Target, a DUF4440 domain-containing protein from Actinomycetes: MSATDLDEFTQLYERHVGFVRTGDMRSALADMAPDRLPTVFDGVDVPRSPVERAEIVNVYADGDRRVGEAVYHLASGPLGLRSTWELREGRWLATGLENFSPDPGSASTSPGTGAPS

Starting design, a 63-residue minibinder: GPSPSEASQAEWQRRMRALIREMAEEVERKYEEVVGKDPKALKKVLLEAKFVVKLKKIFFPDE

Backbone model:
Amino acid sequence: MSATDLDEFTQLYERHVGFVRTGDMRSALADMAPDRLPTVFDGVDVPRSPVERAEIVNVYADGDRRVGEAVYHLASGPLGLRSTWELREGRWLATGLENFSPDPGSASTSPGTGAPS
Amino acid sequence: GPSPSEASQAEWQRRMRALIREMAEEVERKYEEVVGKDPKALKKVLLEAKFVVKLKKIFFPDE
Repeated sequence: MSATDLDEFTQLYERHVGFVRTGDMRSALADMAPDRLPTVFDGVDVPRSPVERAEIVNVYADGDRRVGEAVYHLASGPLGLRSTWELREGRWLATGLENFSPDPGSASTSPGTGAPS
Repeated sequence: GPSPSEASQAEWQRRMRALIREMAEEVERKYEEVVGKDPKALKKVLLEAKFVVKLKKIFFPDE
């Protein structure tokens, strides 16, 4: 595993988000792990209409996994998707999806502090 | 003609239906190649078949 793995993943994730933005769902699905496809969408809301714009709000490593977070802007409103990726046979493949609530405006690591109320 | 938004939605749906049909046809071909021959490959193909059915329900829930 090289020191450039996060850079390589970031480029891959940008490409993946581009596929979703442009409606190239064949390519978007090809980025997903085939053995997870039957369950990866369970309980997850995904774009079901044209994406007017997409923004990547976070990309990070979680141990051996990589996580990408993007907001897809549909006519019906913004849709946040967090995908978790694993390295399989030399390829990053998405193995999990979940929704998140997009922040108004731009996403940031800004200091929500994590303080529970 | 239809508005740009309606035309875009119609094209999106057409591309998605075409993709789902193509995936179903590929699953059928893979099934024929492995049934009775390779149990691990068959299990993988059956999982792909379940996914194609789910895709239709995800993107076209009212059909």

The site spans helices and loops of the target. Helix 1 of the binder lies against target residues T22 to R26 and the loop from R48 to P50. Helix 2 faces the target's nonpolar L29, L37, P38, F41 and V46, with charged D42 and R48 nearby.

All structures here are computed, and each verdict on binding is a prediction drawn from a modeled interface, not a measurement. Each round makes substitutions in the baseline, the best design so far.

## Round 1: positions 22 and 55

The substitutions are E to K at position 22 and L to R at position 55. Binder E22 forms a salt bridge with target R26, while L55 only grazes target L29.

Predicted binding goes down sharply, and the baseline stays. The variant has no reliable bound position. Lysine plausibly repels target R26, and arginine brings charge to a nonpolar patch, but their effects cannot be separated.

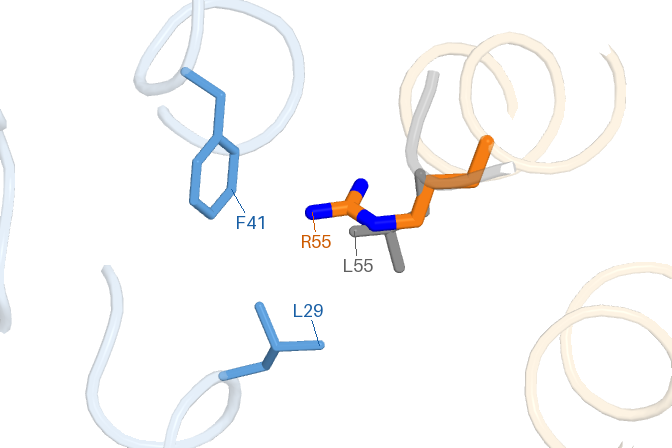
L to R at position 55, overlaid on the baseline's pose, with the old side chain gray, the new one orange, and target L29 and F41 blue. Here and below, any dashes link polar atoms that lie close in one sampled model; the text goes by what most predictions agree on, which may be fewer bonds.

## Round 2: position 19

L to Y at position 19 replaces a leucine that rests against target M25 and R26.

With tyrosine, the modeled complex appears far less stable than the baseline. No convincing binding arrangement emerges. The likely difficulty is fitting a long, rigid ring into space that suits leucine.

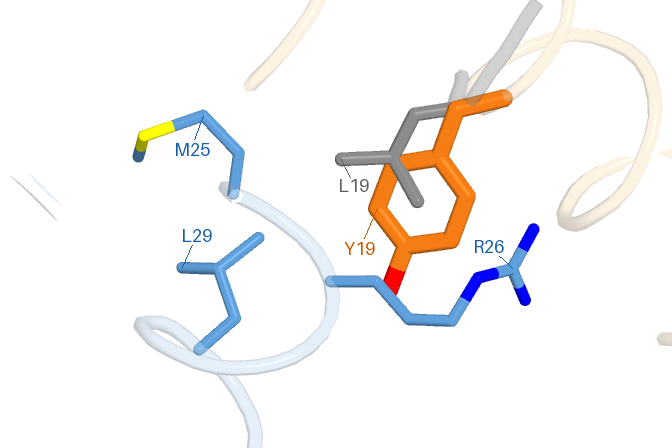
L to Y at position 19, beside target M25, R26 and L29.

## Round 3: position 12

W to E at position 12 changes a residue that lies along target R48, S49 and P50.

The model expects binding to fall, so tryptophan stays. Glutamate touches target G23 and P50 but leaves R48 and S49. Binder R15 also loses its hydrogen bond to the target T22 backbone, and binder F59 leaves target V46. A small, charged side chain probably cannot cover this loop as a ring does.

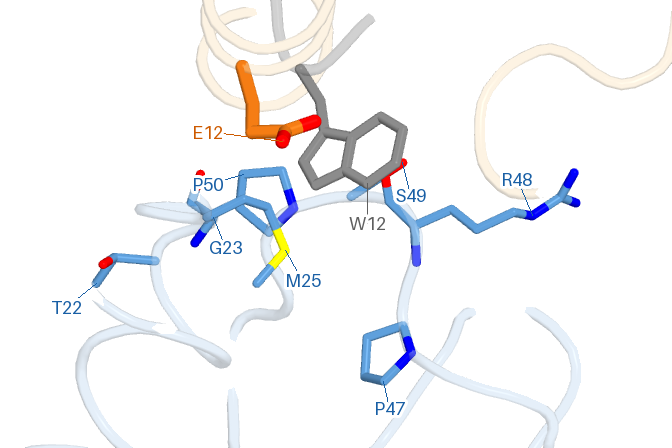
W to E at position 12, with target G23, R48, S49 and P50.

## Round 4: positions 12 and 22

W to E at position 12 now comes with E to Q at position 22. The tryptophan covers target R48 to P50, and the original glutamate pairs with target R26.

The computed call on binding is strongly unfavorable, and the binder's placement is uncertain. The drop exceeds that for glutamate at position 12 alone, suggesting that the charge at position 22 matters, at least once the ring is gone.

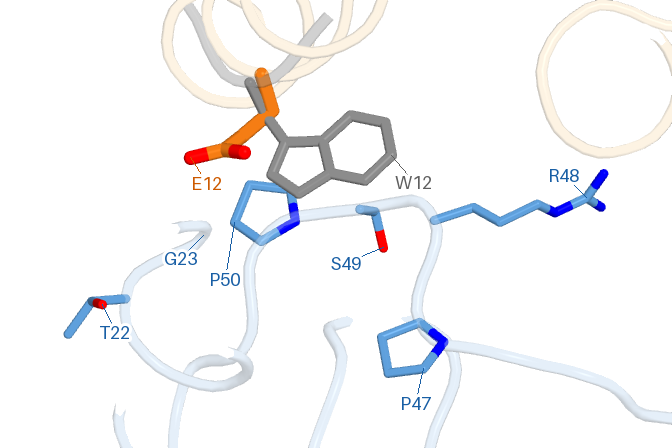
W to E at position 12, near target T22, G23 and P47 to P50.

## Round 5: positions 47 and 58

This round combines L to V at position 47 with I to H at position 58. Binder L47 has no consistent target contact, while I58 sits against target F41.

What happens to predicted binding is that it goes down. The valine reaches target P38. The histidine trades target F41 for V46, and its backbone hydrogen bonds to target R48, while binder R15 loses its bond to target T22. A polar ring may fit this spot poorly, though neither substitution is tested alone.

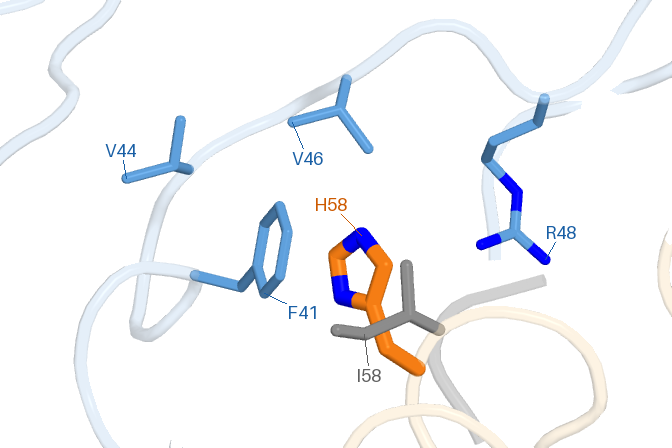
I to H at position 58, with target F41, V46 and R48.

## Round 6: position 58

I to E at position 58 puts an acid where isoleucine meets target F41.

Carrying glutamate, the predicted complex appears less stable than the baseline. The new side chain lies against target R48 and forms a salt bridge with it, but no longer touches F41. The charge pair apparently does not repay the lost nonpolar contact.

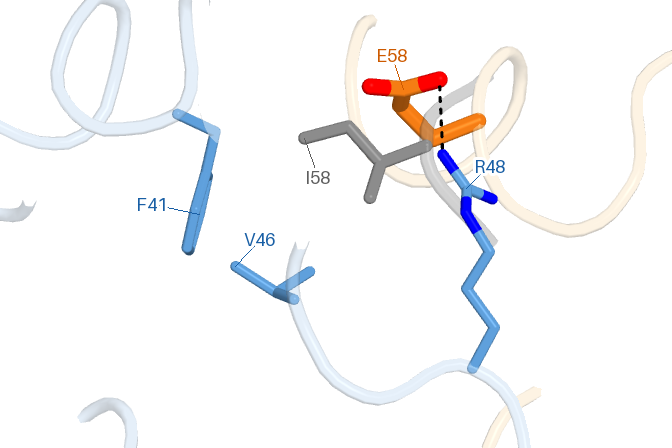
I to E at position 58, among target F41, V46 and R48.

## Round 7: positions 12 and 54

The substitutions are W to T at position 12 and K to M at position 54. Binder W12 covers target R48 to P50. Binder K54 hydrogen bonds to the target P38 backbone and forms a salt bridge with target D42.

Binding is expected to fall steeply, and the model settles on no dependable complex. Threonine offers little surface and methionine cannot make lysine's polar bonds, so both helices may lose their grip together.

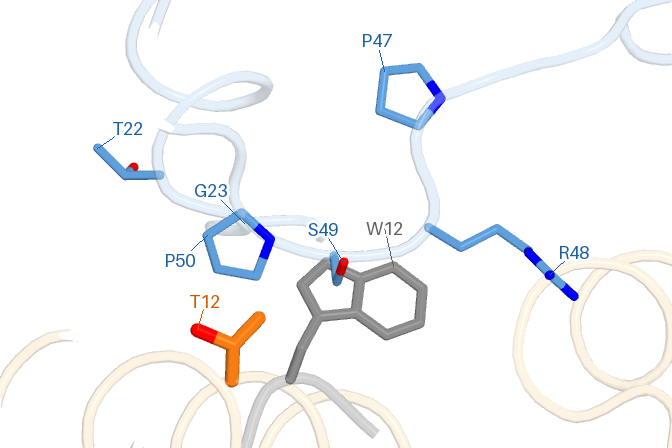
W to T at position 12, facing target P47 to P50.

## Round 8: positions 9 and 12

Q to Y at position 9 accompanies W to F at position 12. Binder Q9 touches target P50, and W12 spans target R48, S49 and P50.

The predicted effect on binding is favorable, and both substitutions enter the baseline. Tyrosine rests on target S49, and phenylalanine keeps tryptophan's partners, although binder F59 loses touch with target V46. A smaller ring seems sufficient for this loop, but the gain belongs to the pair.

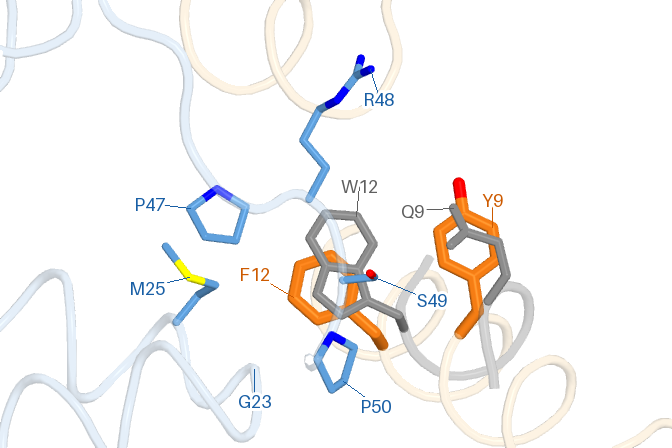
W to F at position 12 and Q to Y at position 9, along target R48, S49 and P50.

## Round 9: positions 8 and 16

Next come S to V at position 8 and M to L at position 16. Binder S8 just brushes target P50, and M16 lies against target M25.

Modeled binding goes down a long way, so neither is kept. Valine contacts target P50, and leucine still meets target M25. Binder F59 regains target V46, while binder F51 loses a contact with target L29. These modest shifts do not explain so large a drop.

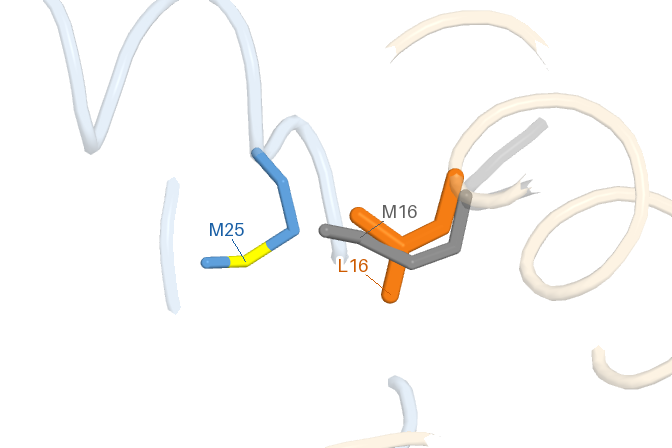
M to L at position 16, next to target M25.

## Round 10: positions 12 and 59

F to G at position 12 is paired with F to W at position 59. Both phenylalanines touch target R48, and F12 also covers target S49 and P50.

The computed complex appears much less stable than the baseline, with no well-defined docking position. Glycine removes the ring and tends to loosen a helix, while tryptophan may crowd its surroundings. Either could contribute.

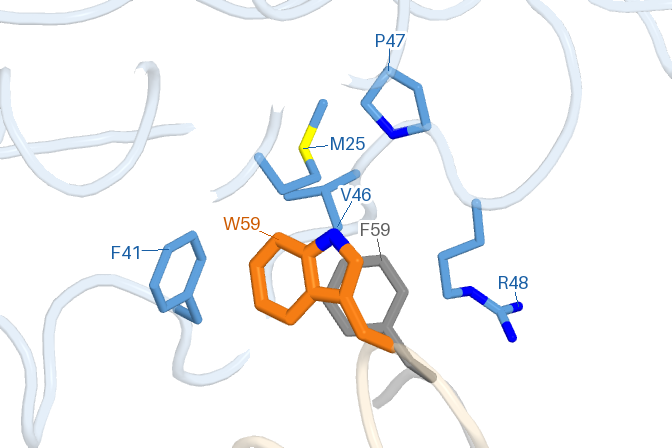
F to W at position 59, with target M25, F41, V46 and R48.

## Round 11: positions 9 and 58

Y to Q at position 9 restores the starting residue, alongside I to D at position 58. The tyrosine contacts target S49, and the isoleucine target F41.

For this pair, the model expects binding to fall heavily, and it cannot place the binder with confidence. A short acid beside target F41 is a plausible cause, in line with round 6, but the reversion may share responsibility.

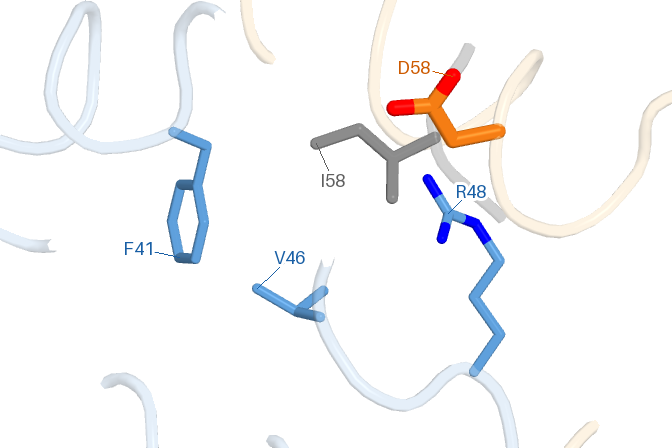
I to D at position 58, near target F41, V46 and R48.

## Round 12: position 23

M to L at position 23 alters a helix 1 residue with no lasting contact to the target.

The call on predicted binding is favorable, and leucine joins the baseline. It makes no steady target contact either, so contacts do not explain the gain. One possibility is better packing within the binder.

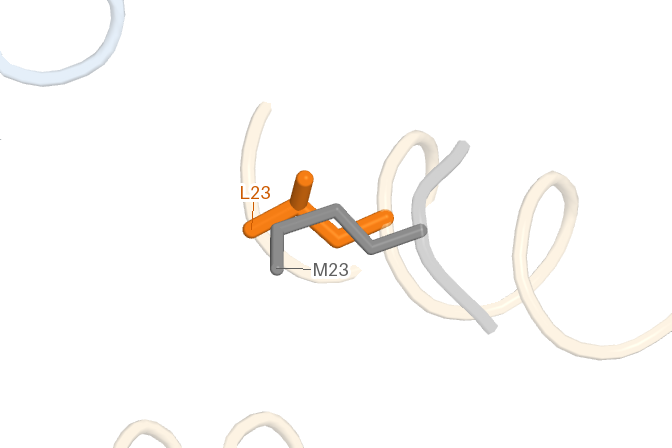
M to L at position 23, with no target residue close enough to show.

## Round 13: position 15

R to Y at position 15 replaces an arginine that hydrogen bonds to the backbone of target T22 and G23.

In the prediction, binding goes down sharply, so arginine stays. Tyrosine instead leans on target M25 and bonds to the target R26 backbone. Arginine's several hydrogen bond donors can engage neighboring backbone carbonyls together, which a lone hydroxyl probably cannot match.

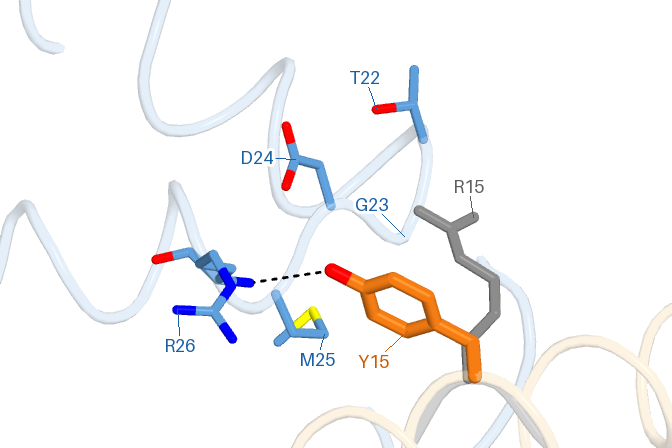
R to Y at position 15, beside target T22 to R26.

## Round 14: position 58

I to E at position 58 is made in the current baseline, where isoleucine touches both target F41 and R48.

The modeled complex appears far less stable than the baseline. Glutamate again forms a salt bridge with target R48, but isoleucine's packing is gone, and binder K54 no longer rests against target P38. A well-fitted nonpolar side chain again seems worth more here than a charge pair.

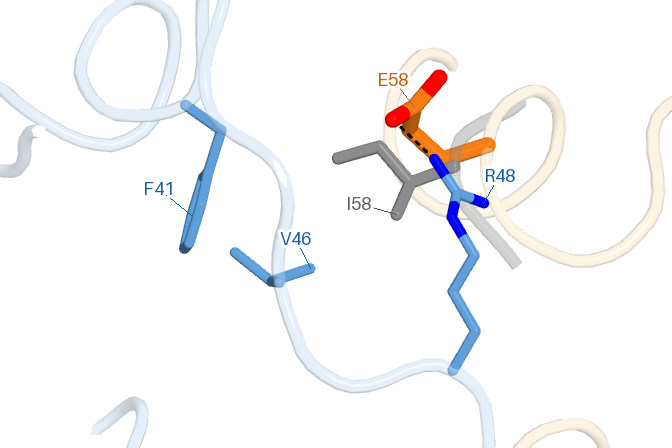
I to E at position 58, with target F41, V46 and R48.

## Round 15: position 51

F to V at position 51 shrinks a side chain that contacts target L29, L37 and F41.

The model expects binding to rise, and valine is carried forward. It keeps target L37, gives up L29 and F41, and gains P38, against which binder K54 stops packing. The smaller residue may let helix 2 sit more comfortably, so touching more residues need not mean fitting better.

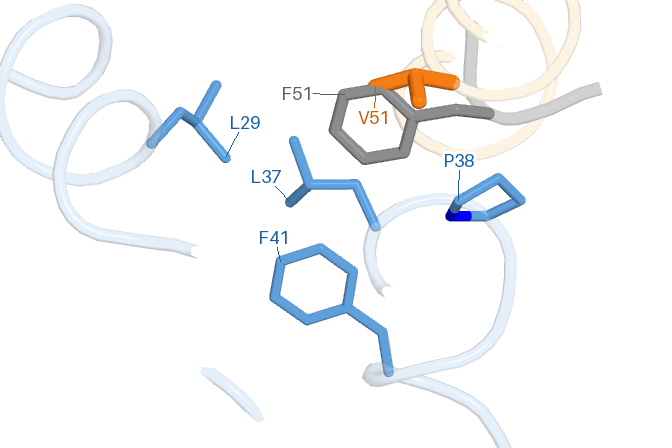
F to V at position 51, among target L29, L37, P38 and F41.

## Round 16: positions 12 and 19

The substitutions are F to D at position 12 and L to E at position 19. Binder F12 covers target R48 to P50, and L19 meets target M25 and R26.

The computed verdict on binding is strongly unfavorable, and no trustworthy bound structure results. Although each acid replaces a residue next to a target arginine, these positions probably need nonpolar surface. An arginine's long stem can itself be a packing partner.

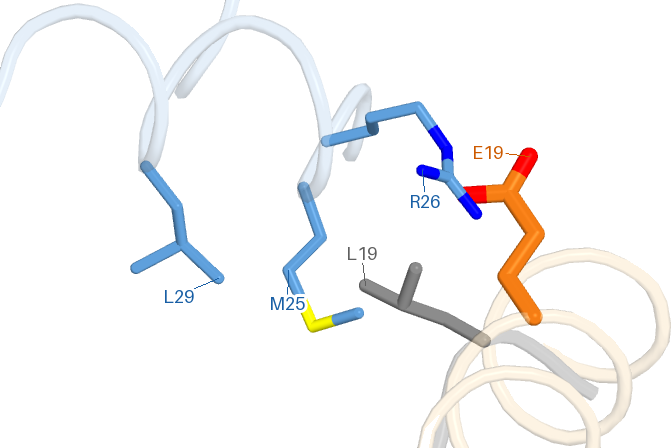
L to E at position 19, near target M25, R26 and L29.

## Round 17: position 58

I to F at position 58 enlarges the nonpolar residue lying against target F41 and R48.

Predicted binding goes down steeply, and isoleucine remains. Phenylalanine keeps both partners, adds target V46, and bonds through its backbone to target R48. Binder S8, K54 and L55 gain contacts with target P50, P38 and F41, respectively, but binder R15 loses its bond to target T22. The contacts alone hardly account for the result, though the ring may push the binder out of its preferred position.

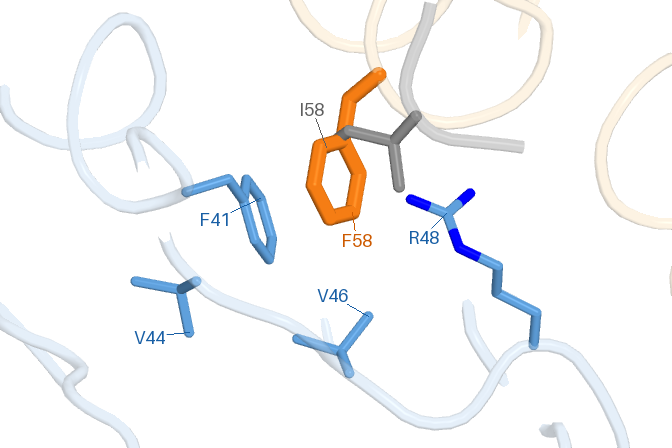
I to F at position 58, with target F41, V44, V46 and R48.

## Round 18: position 9

Y to E at position 9 exchanges the ring resting on target S49 for an acid.

Carrying glutamate, the predicted complex appears about as stable as the baseline, which keeps tyrosine. The glutamate touches target P50 instead. This position seems tolerant, perhaps because it lies at the rim of the interface.

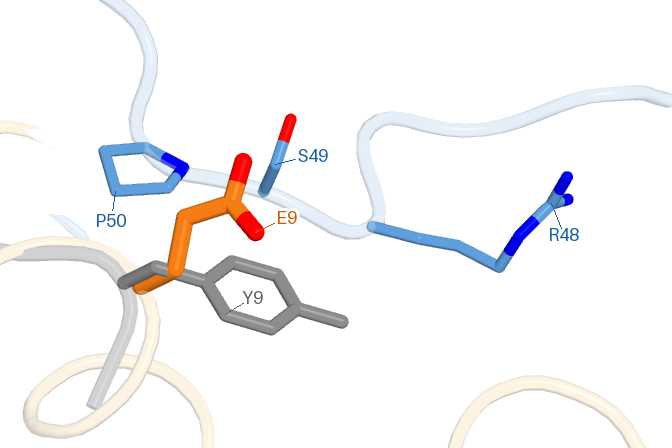
Y to E at position 9, beside target R48, S49 and P50.

## Round 19: position 59

F to Y at position 59 adds a hydroxyl to a ring that leans on target R48.

The model expects binding to hold roughly level, and phenylalanine is retained. Tyrosine preserves the contact and adds a hydrogen bond to the target P47 backbone. That bond may only repay the cost of taking the hydroxyl out of water.

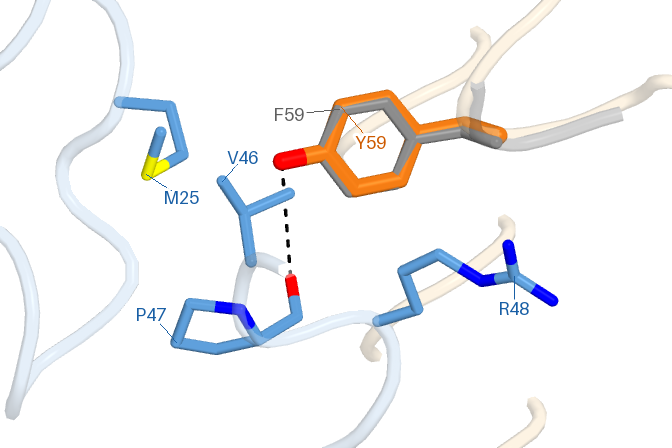
F to Y at position 59, with target V46, P47 and R48.

## What this target wants from a binder

The best design overall: GPSPSEASYAEFQRRMRALIRELAEEVERKYEEVVGKDPKALKKVLLEAKVVVKLKKIFFPDE

It carries Q to Y at position 9, W to F at position 12, M to L at position 23 and F to V at position 51. Its predicted binding is far better than the starting design's, and its interface is modeled with confidence.

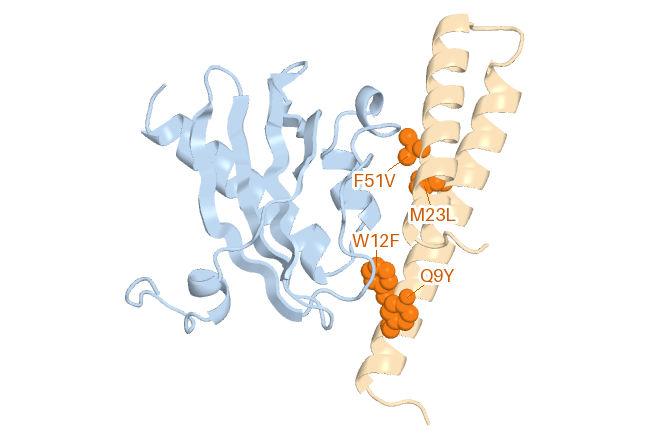
The final complex, with the target pale blue, the binder pale orange, and side chains that differ from the start as orange spheres.

On helix 1, the predictions favor an aromatic ring at position 12 over target R48 to P50, arginine at 15 for the backbone of target T22 and G23, and leucine at 19 against target M25 and R26. Binder M16 also meets target M25, while binder E22 and E26 form salt bridges with target R26, though none of these three is tested alone. Leucine is preferred to methionine at position 23, without steady target contact.

On helix 2, they favor aliphatic side chains of modest size: valine at 51 against target L37 and P38, and isoleucine at 58 against target F41 and R48. Around these, binder K54 pairs with target D42, L55 meets target L29, and L47 and K50 flank target P38. There is some freedom at position 59, which takes phenylalanine or tyrosine, as at position 9 on helix 1, which takes tyrosine or glutamate.

The predictions argue against acids at positions 12 and 58, even with a target arginine nearby, and against aromatic rings at 15, 19 and 58. Overall, they favor nonpolar side chains sized to their sites, with the surrounding hydrogen bonds and salt bridges kept intact.